Engineer: The target is a putative lyase from Pseudomonadota. Its site combines strands and loops, with hydrophobic side chains and several prolines.

Target: MTTISGSCLCGAVRYRCTAPAVLSGNCHCRDCQRSSGSAYAPTFFVPQQALEISGEVAYYGSPGSSGRIVRRGFCPSCGSQLFGIAEAMPGLVGVRAGTLDDASQYVPHVDIFVGQAAPWDHLPENAVCFAGAPPR

Starting 91-residue minibinder: SLEEEIKERKDLLVETLKNFGPEDAWVLALIMFHQFNVVLDLTGSMEKAYKFVEELAKEMEKKFDEETMKEFYEYMEEIMEKAMEKAKKAS

The predicted pose of the binder on its target:
Amino acid sequence: MTTISGSCLCGAVRYRCTAPAVLSGNCHCRDCQRSSGSAYAPTFFVPQQALEISGEVAYYGSPGSSGRIVRRGFCPSCGSQLFGIAEAMPGLVGVRAGTLDDASQYVPHVDIFVGQAAPWDHLPENAVCFAGAPPR
Amino acid sequence: SLEEEIKERKDLLVETLKNFGPEDAWVLALIMFHQFNVVLDLTGSMEKAYKFVEELAKEMEKKFDEETMKEFYEYMEEIMEKAMEKAKKAS
Repeated sequence: MTTISGSCLCGAVRYRCTAPAVLSGNCHCRDCQRSSGSAYAPTFFVPQQALEISGEVAYYGSPGSSGRIVRRGFCPSCGSQLFGIAEAMPGLVGVRAGTLDDASQYVPHVDIFVGQAAPWDHLPENAVCFAGAPPR
Repeated sequence: SLEEEIKERKDLLVETLKNFGPEDAWVLALIMFHQFNVVLDLTGSMEKAYKFVEELAKEMEKKFDEETMKEFYEYMEEIMEKAMEKAKKAS
């Protein structure tokens, strides 16, 4: 399995992971827009026990669309968003794909919450899209 | 090797699935769709990708009740239909 690694903008936070992503996708929800300052959050998910983090990471917790908490990790020195830990994704850590040392390792297969997408957001024609999560 | 990589992926997913509960059928379907596409990309084979997902779904049946598995299969069907429609439009 290929090793995954990355960092924040200033390099103070780094990570490395020996397990492959179990899910990769672009989240277009408003919280992901606000927290990233972008149209969507490109995110891949890895097992927490396989992810090694060095440096100080600060976290901000908020309820997600399901009402369950999402904790978003960022570098307090440079502000880069790196991690998302959602109660709805137990045992997994979401990693912002823009922090990868090798950006080609991110291969998204779905776009979720596209019903919340900004009007200037642009989706590939072949994107498999979901307006939101089913109610439950 | 490729066979070793697929086996390691299966073992990882079986362990990962232990963390989920009956209300997570939709997220589980998204995870399975990811595995389908990864195995398809690695092997170039739809048959191997379907077989991999089938094997994982059998592991899920050991843990999850019939209601949860029904929801999971319904979500998988919807996802695969959307994926096939998008593949046609892209061609």

Analyst: Every structure and outcome here is predicted by a model; none is measured experimentally.

Engineer: The start is our first reference. What about p.Glu5Tyr, p.Asp24Trp and p.Phe33Ile? Binder Glu5 grazes target Met1, Asp24 salt-bridges target Arg68, and Phe33 meets target His109, Val110 and Val128.

Analyst: This design greatly underperforms in silico. Tyrosine and tryptophan find packing, but the salt bridge and phenylalanine's contacts disappear, probably outweighing it.

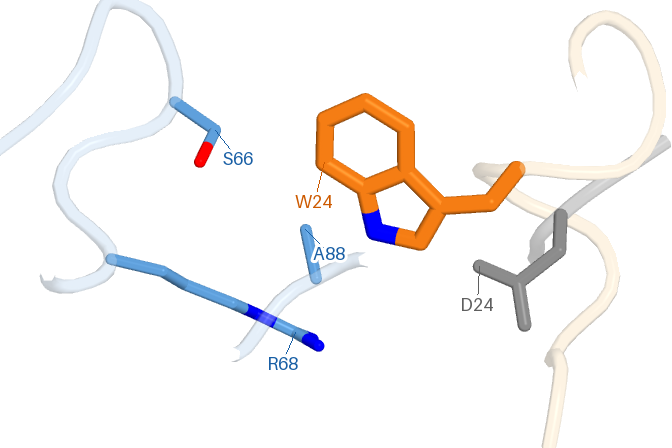
Binder p.Asp24Trp (old side chain gray, new orange) beside target Ser66, Arg68 and Ala88 (blue). Dashes in these pictures mark polar contacts in a single prediction; the text follows the consensus of the predictions, so the two can differ.

Engineer: And p.Leu30Gln, p.Glu78Ile and p.Lys86Ala? Leucine touches target Val110, glutamate grazes Phe130, and lysine meets Asn126 and Ala127.

Analyst: The modelled interface improves, making this the reference. Isoleucine reaches target Pro135, alanine keeps Asn126, and glutamine makes little contact. Nonpolar packing against proline may help.

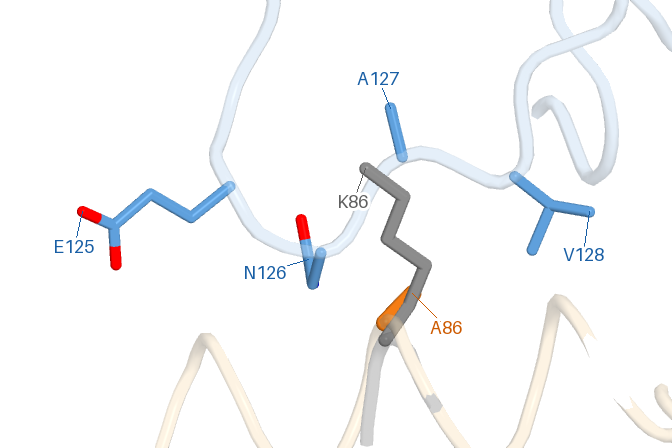
Binder p.Lys86Ala beside target Asn126 and Ala127.

Engineer: What of p.Thr16Val, p.Trp26Phe and p.Tyr75Phe? Threonine touches target Leu92; both rings meet Pro134 and Pro135.

Analyst: They are predicted to be harmless, but aren't kept. Each replacement retains its partners, suggesting similar shapes suffice.

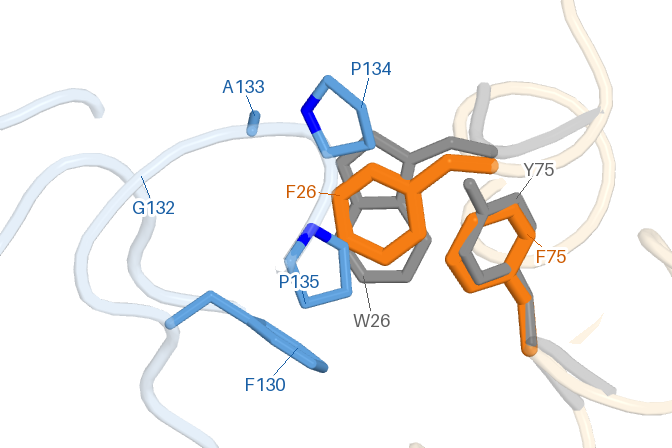
Binder p.Trp26Phe and p.Tyr75Phe near target Phe130, Pro134 and Pro135.

Engineer: And p.Leu56Met, p.Ile78Glu and p.Ala86Lys? Leucine has no steady partner, isoleucine touches target Pro135, and alanine Asn126.

Analyst: The modelled interaction gets weaker. Lysine regains target Ala127, but glutamate loses Pro135. Reversing these two changes suggests that at least one contributed to the earlier gain.

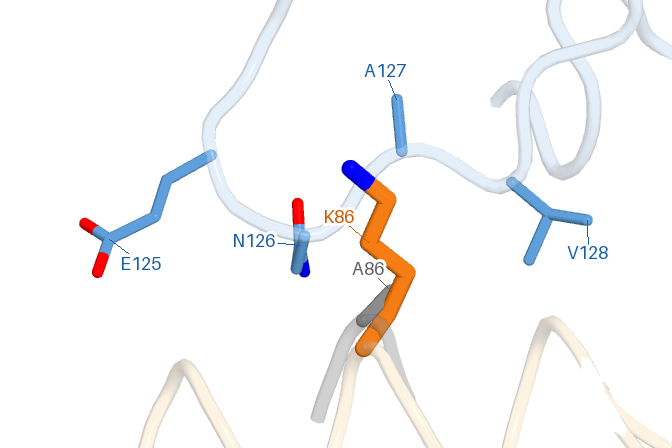
Binder p.Ala86Lys beside target Asn126 and Ala127.

Engineer: How about p.Arg9Asn, p.Leu12Trp and p.Ala86Tyr? Arginine meets target Pro20, leucine a patch including Val22, and alanine Asn126.

Analyst: The modelled interface deteriorates sharply. Tryptophan leaves target Val22 for Gln49 and Ala50, perhaps too bulky for leucine's place. Tyrosine moves to target Ala127 and Val128.

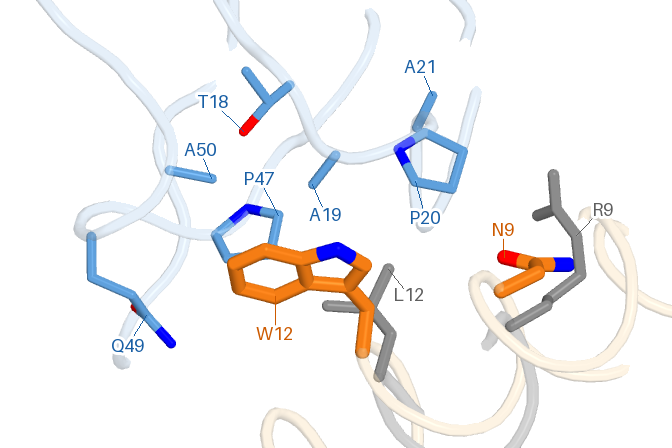
Binder p.Leu12Trp and p.Arg9Asn near target Pro20, Pro47 and Gln49.

Engineer: And p.Ala25Ile, p.Gln30Leu and p.Tyr75Phe? Alanine lacks steady contact, glutamine grazes target Val110, and tyrosine meets Pro134 and Pro135.

Analyst: Predicted binding is about unchanged, so the reference stays. Leucine engages target Val110 and Pro134 while neighboring binder rings lose contacts, possibly an even trade.

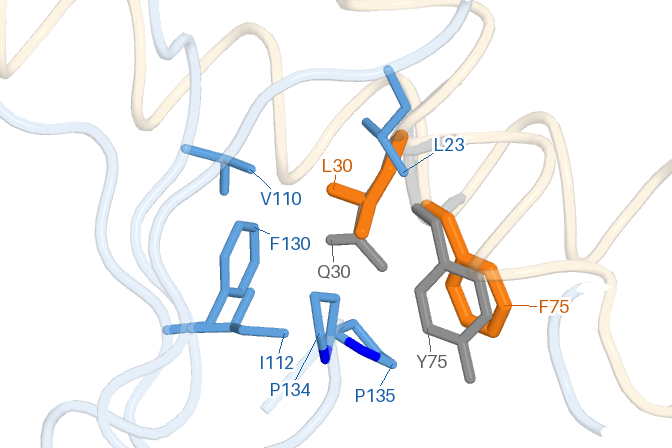
Binder p.Gln30Leu and p.Tyr75Phe near target Val110, Pro134 and Pro135.

Engineer: What about p.Asn19Phe, p.Asn37Ile and p.Ala86Lys, whose originals touch target Pro90, His109 and Asn126, respectively?

Analyst: They are predicted to diminish binding greatly. Those partners remain, and lysine adds a hydrogen bond to target Glu125's backbone. The contacts don't explain such a drop.

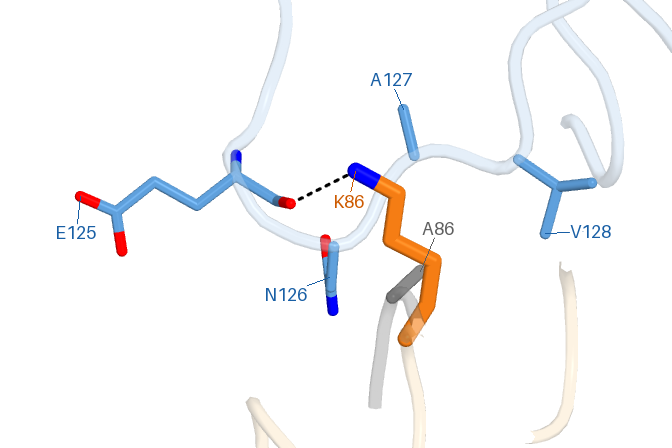
Binder p.Ala86Lys beside target Glu125, Asn126 and Ala127.

Engineer: And p.Glu5Asp, p.Phe33Tyr and p.Tyr75Gln? Glutamate grazes target Met1, phenylalanine covers the Val110 patch, and tyrosine meets Pro134 and Pro135.

Analyst: The modelled interaction gets much weaker. The new tyrosine keeps phenylalanine's partners, while glutamine loses target Pro135. Added polarity may suit these largely nonpolar surfaces poorly.

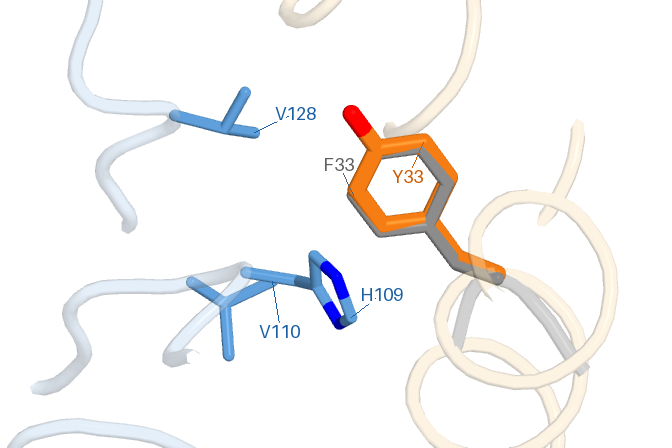
Binder p.Phe33Tyr beside target His109, Val110 and Val128.

Engineer: What of p.Leu13Ile, p.Val27Asn and p.Gln30Leu? Leucine touches target Val22, valine meets Met89, and glutamine grazes Val110.

Analyst: Together they are predicted to boost binding, and this becomes the reference. Isoleucine keeps target Val22, leucine engages Val110, and asparagine retains Met89 while hydrogen-bonding to Ala88's backbone. That bond plausibly helps, though no design isolates it.

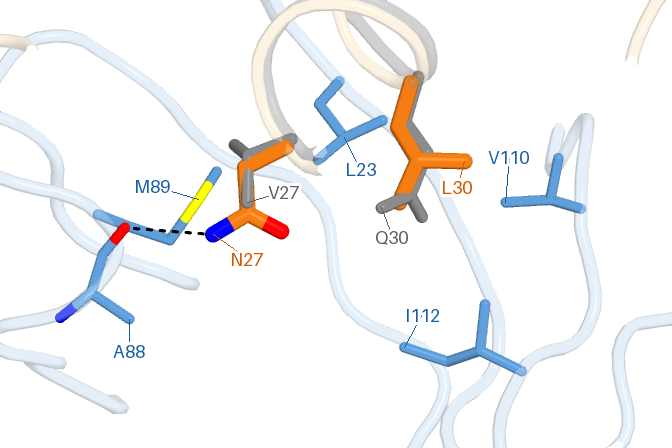
Binder p.Gln30Leu and p.Val27Asn near target Ala88, Met89 and Val110.

Engineer: And p.Asn19Ala, p.Glu23Gln and p.Ala90Glu? Asparagine touches target Pro90, glutamate salt-bridges Arg68, and alanine meets Asn126.

Analyst: The design roughly ties in silico and isn't kept. Glutamine touches target Arg68 without the salt bridge; the new glutamate's hydrogen bond to Asn126 may compensate.

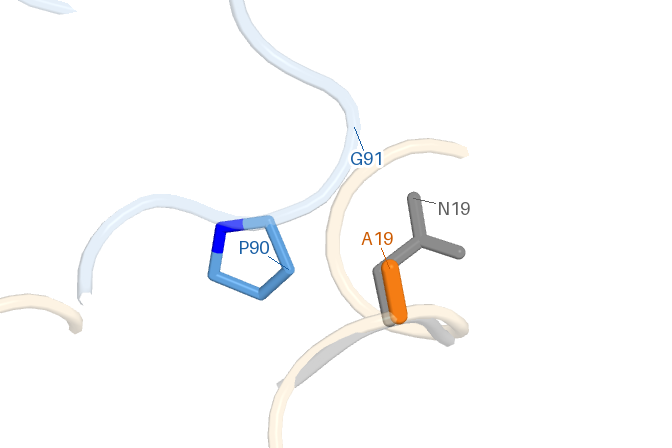
Binder p.Asn19Ala beside target Pro90 and Gly91.

Engineer: How about p.Leu12Val, p.Leu30Ile and p.Ile31Glu? The first leucine spans target Pro20, Val22 and Pro47, the second meets Val110, and isoleucine touches Leu23 and Met89.

Analyst: They are predicted to be very harmful. Valine keeps only target Pro20, and glutamate lies against Val22. Shorter reach and charge on a hydrophobic surface probably outweigh the new isoleucine's extra packing.

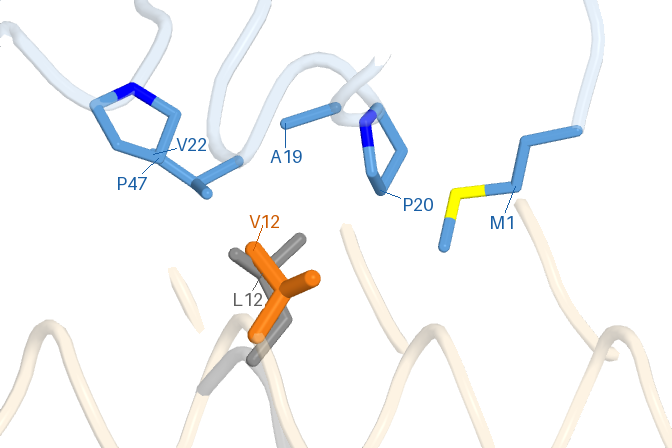
Binder p.Leu12Val beside target Pro20, Val22 and Pro47.

Engineer: And p.Ile31Phe, p.His34Trp and p.Ala90Met? Isoleucine meets target Leu23 and Met89, histidine hydrogen-bonds to the Ala21 and Ser24 backbones, and alanine touches Asn126.

Analyst: The modelled interface deteriorates severely. The binder shifts, and tryptophan lies against target Leu23, Met89 and Ile112 without either hydrogen bond. The larger rings probably don't fit the original arrangement.

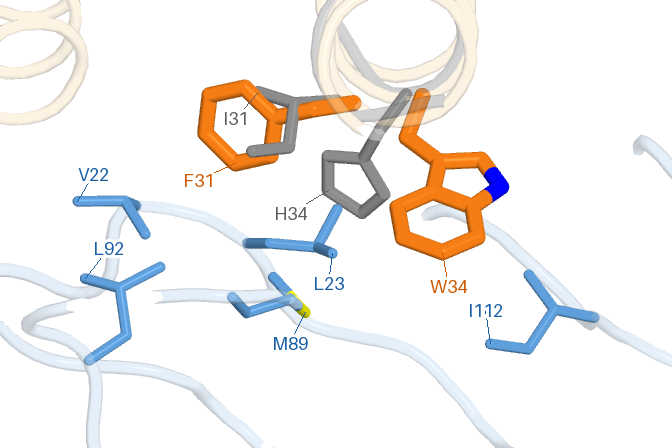
Binder p.His34Trp and p.Ile31Phe near target Leu23 and Met89, with the old binder overlaid on the new pose.

Engineer: What about p.Ile13Phe, p.Phe33Ser and p.Gln35Trp? Isoleucine touches target Val22, glutamine hydrogen-bonds to its backbone, and phenylalanine covers the Val110 patch.

Analyst: This underperforms in silico. Binder positions 13 and 33 lose steady contact, and tryptophan touches target Val22 without the bond. Any of these losses could matter.

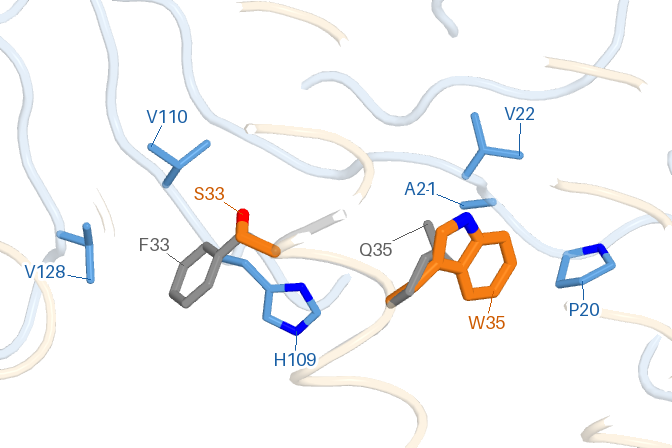
Binder p.Phe33Ser and p.Gln35Trp near target Val22, His109 and Val110.

Engineer: And p.Asp24Tyr, p.Asn27Ala and p.Ala90Arg? Aspartate pairs with target Arg68, asparagine bonds to Ala88's backbone, and alanine meets Asn126.

Analyst: The modelled interaction gets weaker. Tyrosine hydrogen-bonds to target Arg68 and Glu87's backbone, apparently too little to replace asparagine's bond and both lost Arg68 salt bridges.

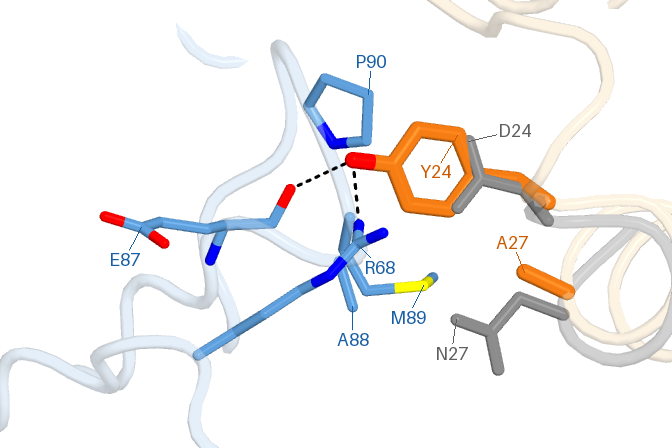
Binder p.Asp24Tyr and p.Asn27Ala near target Arg68, Glu87 and Ala88.

Engineer: What of p.Ile79Phe, p.Lys82Asp and p.Ala86Tyr? Isoleucine and lysine touch target Phe130, lysine also bonds to Cys129's backbone, and alanine meets Asn126.

Analyst: They are predicted to diminish binding. Both rings keep their predecessors' partners, but aspartate makes only glancing contact, probably lacking lysine's reach and hydrogen-bond donor.

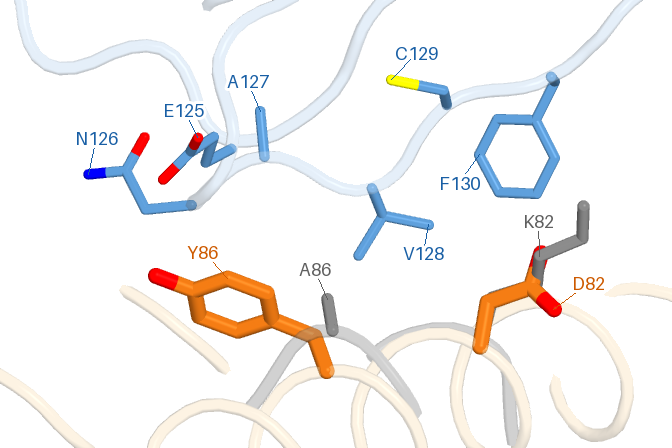
Binder p.Ala86Tyr and p.Lys82Asp near target Asn126, Cys129 and Phe130.

Engineer: And p.Ile13Val, p.Glu23Leu and p.Ile78Met, whose originals engage target Val22, Arg68 and Pro135, respectively?

Analyst: The modelled interface deteriorates. Methionine keeps target Pro135, so valine's lost packing and the missing salt bridge are likelier causes.

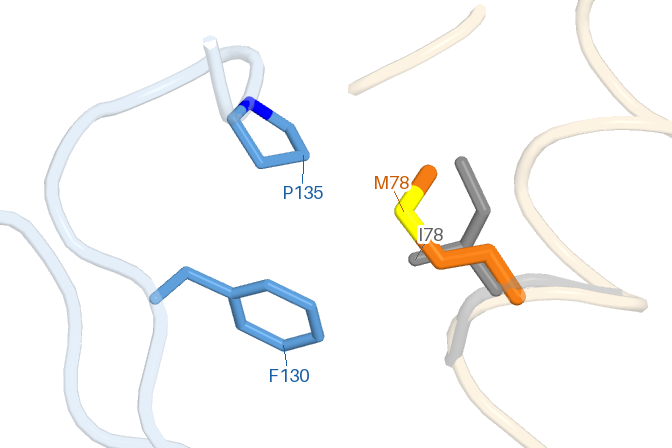
Binder p.Ile78Met beside target Phe130 and Pro135.

Engineer: How about p.Tyr75Val, p.Ile79Arg and p.Ala86Ser? Tyrosine covers target Pro134 and Pro135, isoleucine Phe130, and alanine Asn126.

Analyst: This underperforms heavily in silico. Serine bonds to target Asn126's backbone, but valine loses the prolines and arginine brings charge against Phe130, probably spoiling nonpolar packing.

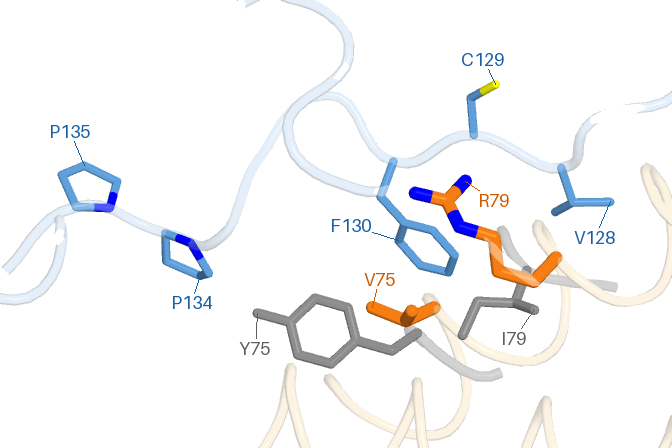
Binder p.Ile79Arg and p.Tyr75Val near target Phe130, Pro134 and Pro135.

Engineer: And p.Ile78Asp, p.Ala83Lys and p.Lys89Tyr? Isoleucine touches target Pro135, alanine grazes Val128, and lysine meets Glu125.

Analyst: They are predicted to be harmless, and the reference stays. All three replacements only brush the target, suggesting isoleucine's proline contact is dispensable here.

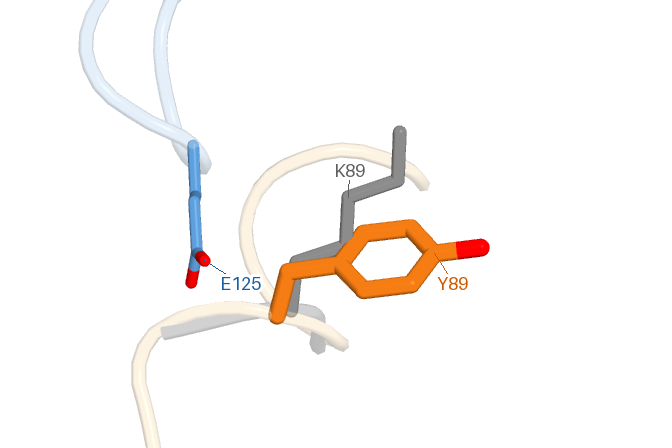
Binder p.Lys89Tyr beside target Glu125.

Engineer: Which design is best overall?

Analyst: The one carrying p.Leu13Ile, p.Val27Asn, p.Glu78Ile and p.Lys86Ala. It outperforms the start in silico, with a confidently predicted interface.

Final sequence: SLEEEIKERKDLIVETLKNFGPEDAWNLALIMFHQFNVVLDLTGSMEKAYKFVEELAKEMEKKFDEETMKEFYEYMEIIMEKAMEAAKKAS

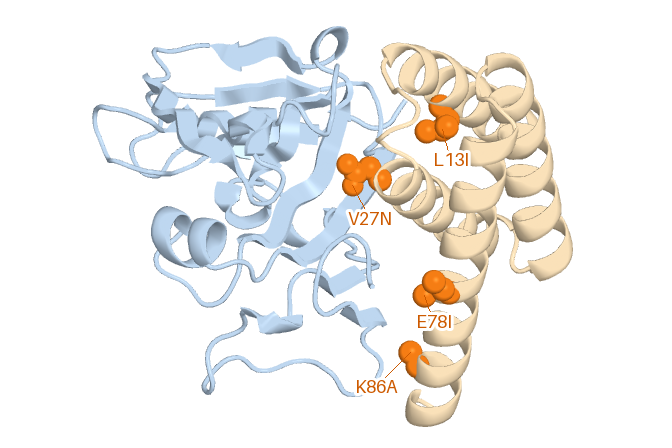
The final complex, target pale blue and binder pale orange, with side chains differing from the start as orange spheres.

Engineer: What does this target want from a binder?

Analyst: Because changes come in groups, individual preferences are inferences. In the binder's first helix, the predictions favor medium aliphatic side chains at 12 and 13 against target Val22. In the following loop, they favor acids at 23 and 24 facing target Arg68, though glutamine is tolerated at 23.

In the second helix, they favor an aromatic at 26, aliphatics at 30 and 31, phenylalanine at 33, and Asn27, His34 and Gln35 hydrogen-bonding to the target's backbone. In the fourth, they favor an aromatic at 75 over the target's prolines, with Ile79 and Lys82 against target Phe130, and perhaps alanine at 86.

They disfavor tryptophan at binder positions 12 and 34, charge at 31 and 79, and losing the rings at 33 and 75. Extra contacts alone don't ensure stronger predicted binding.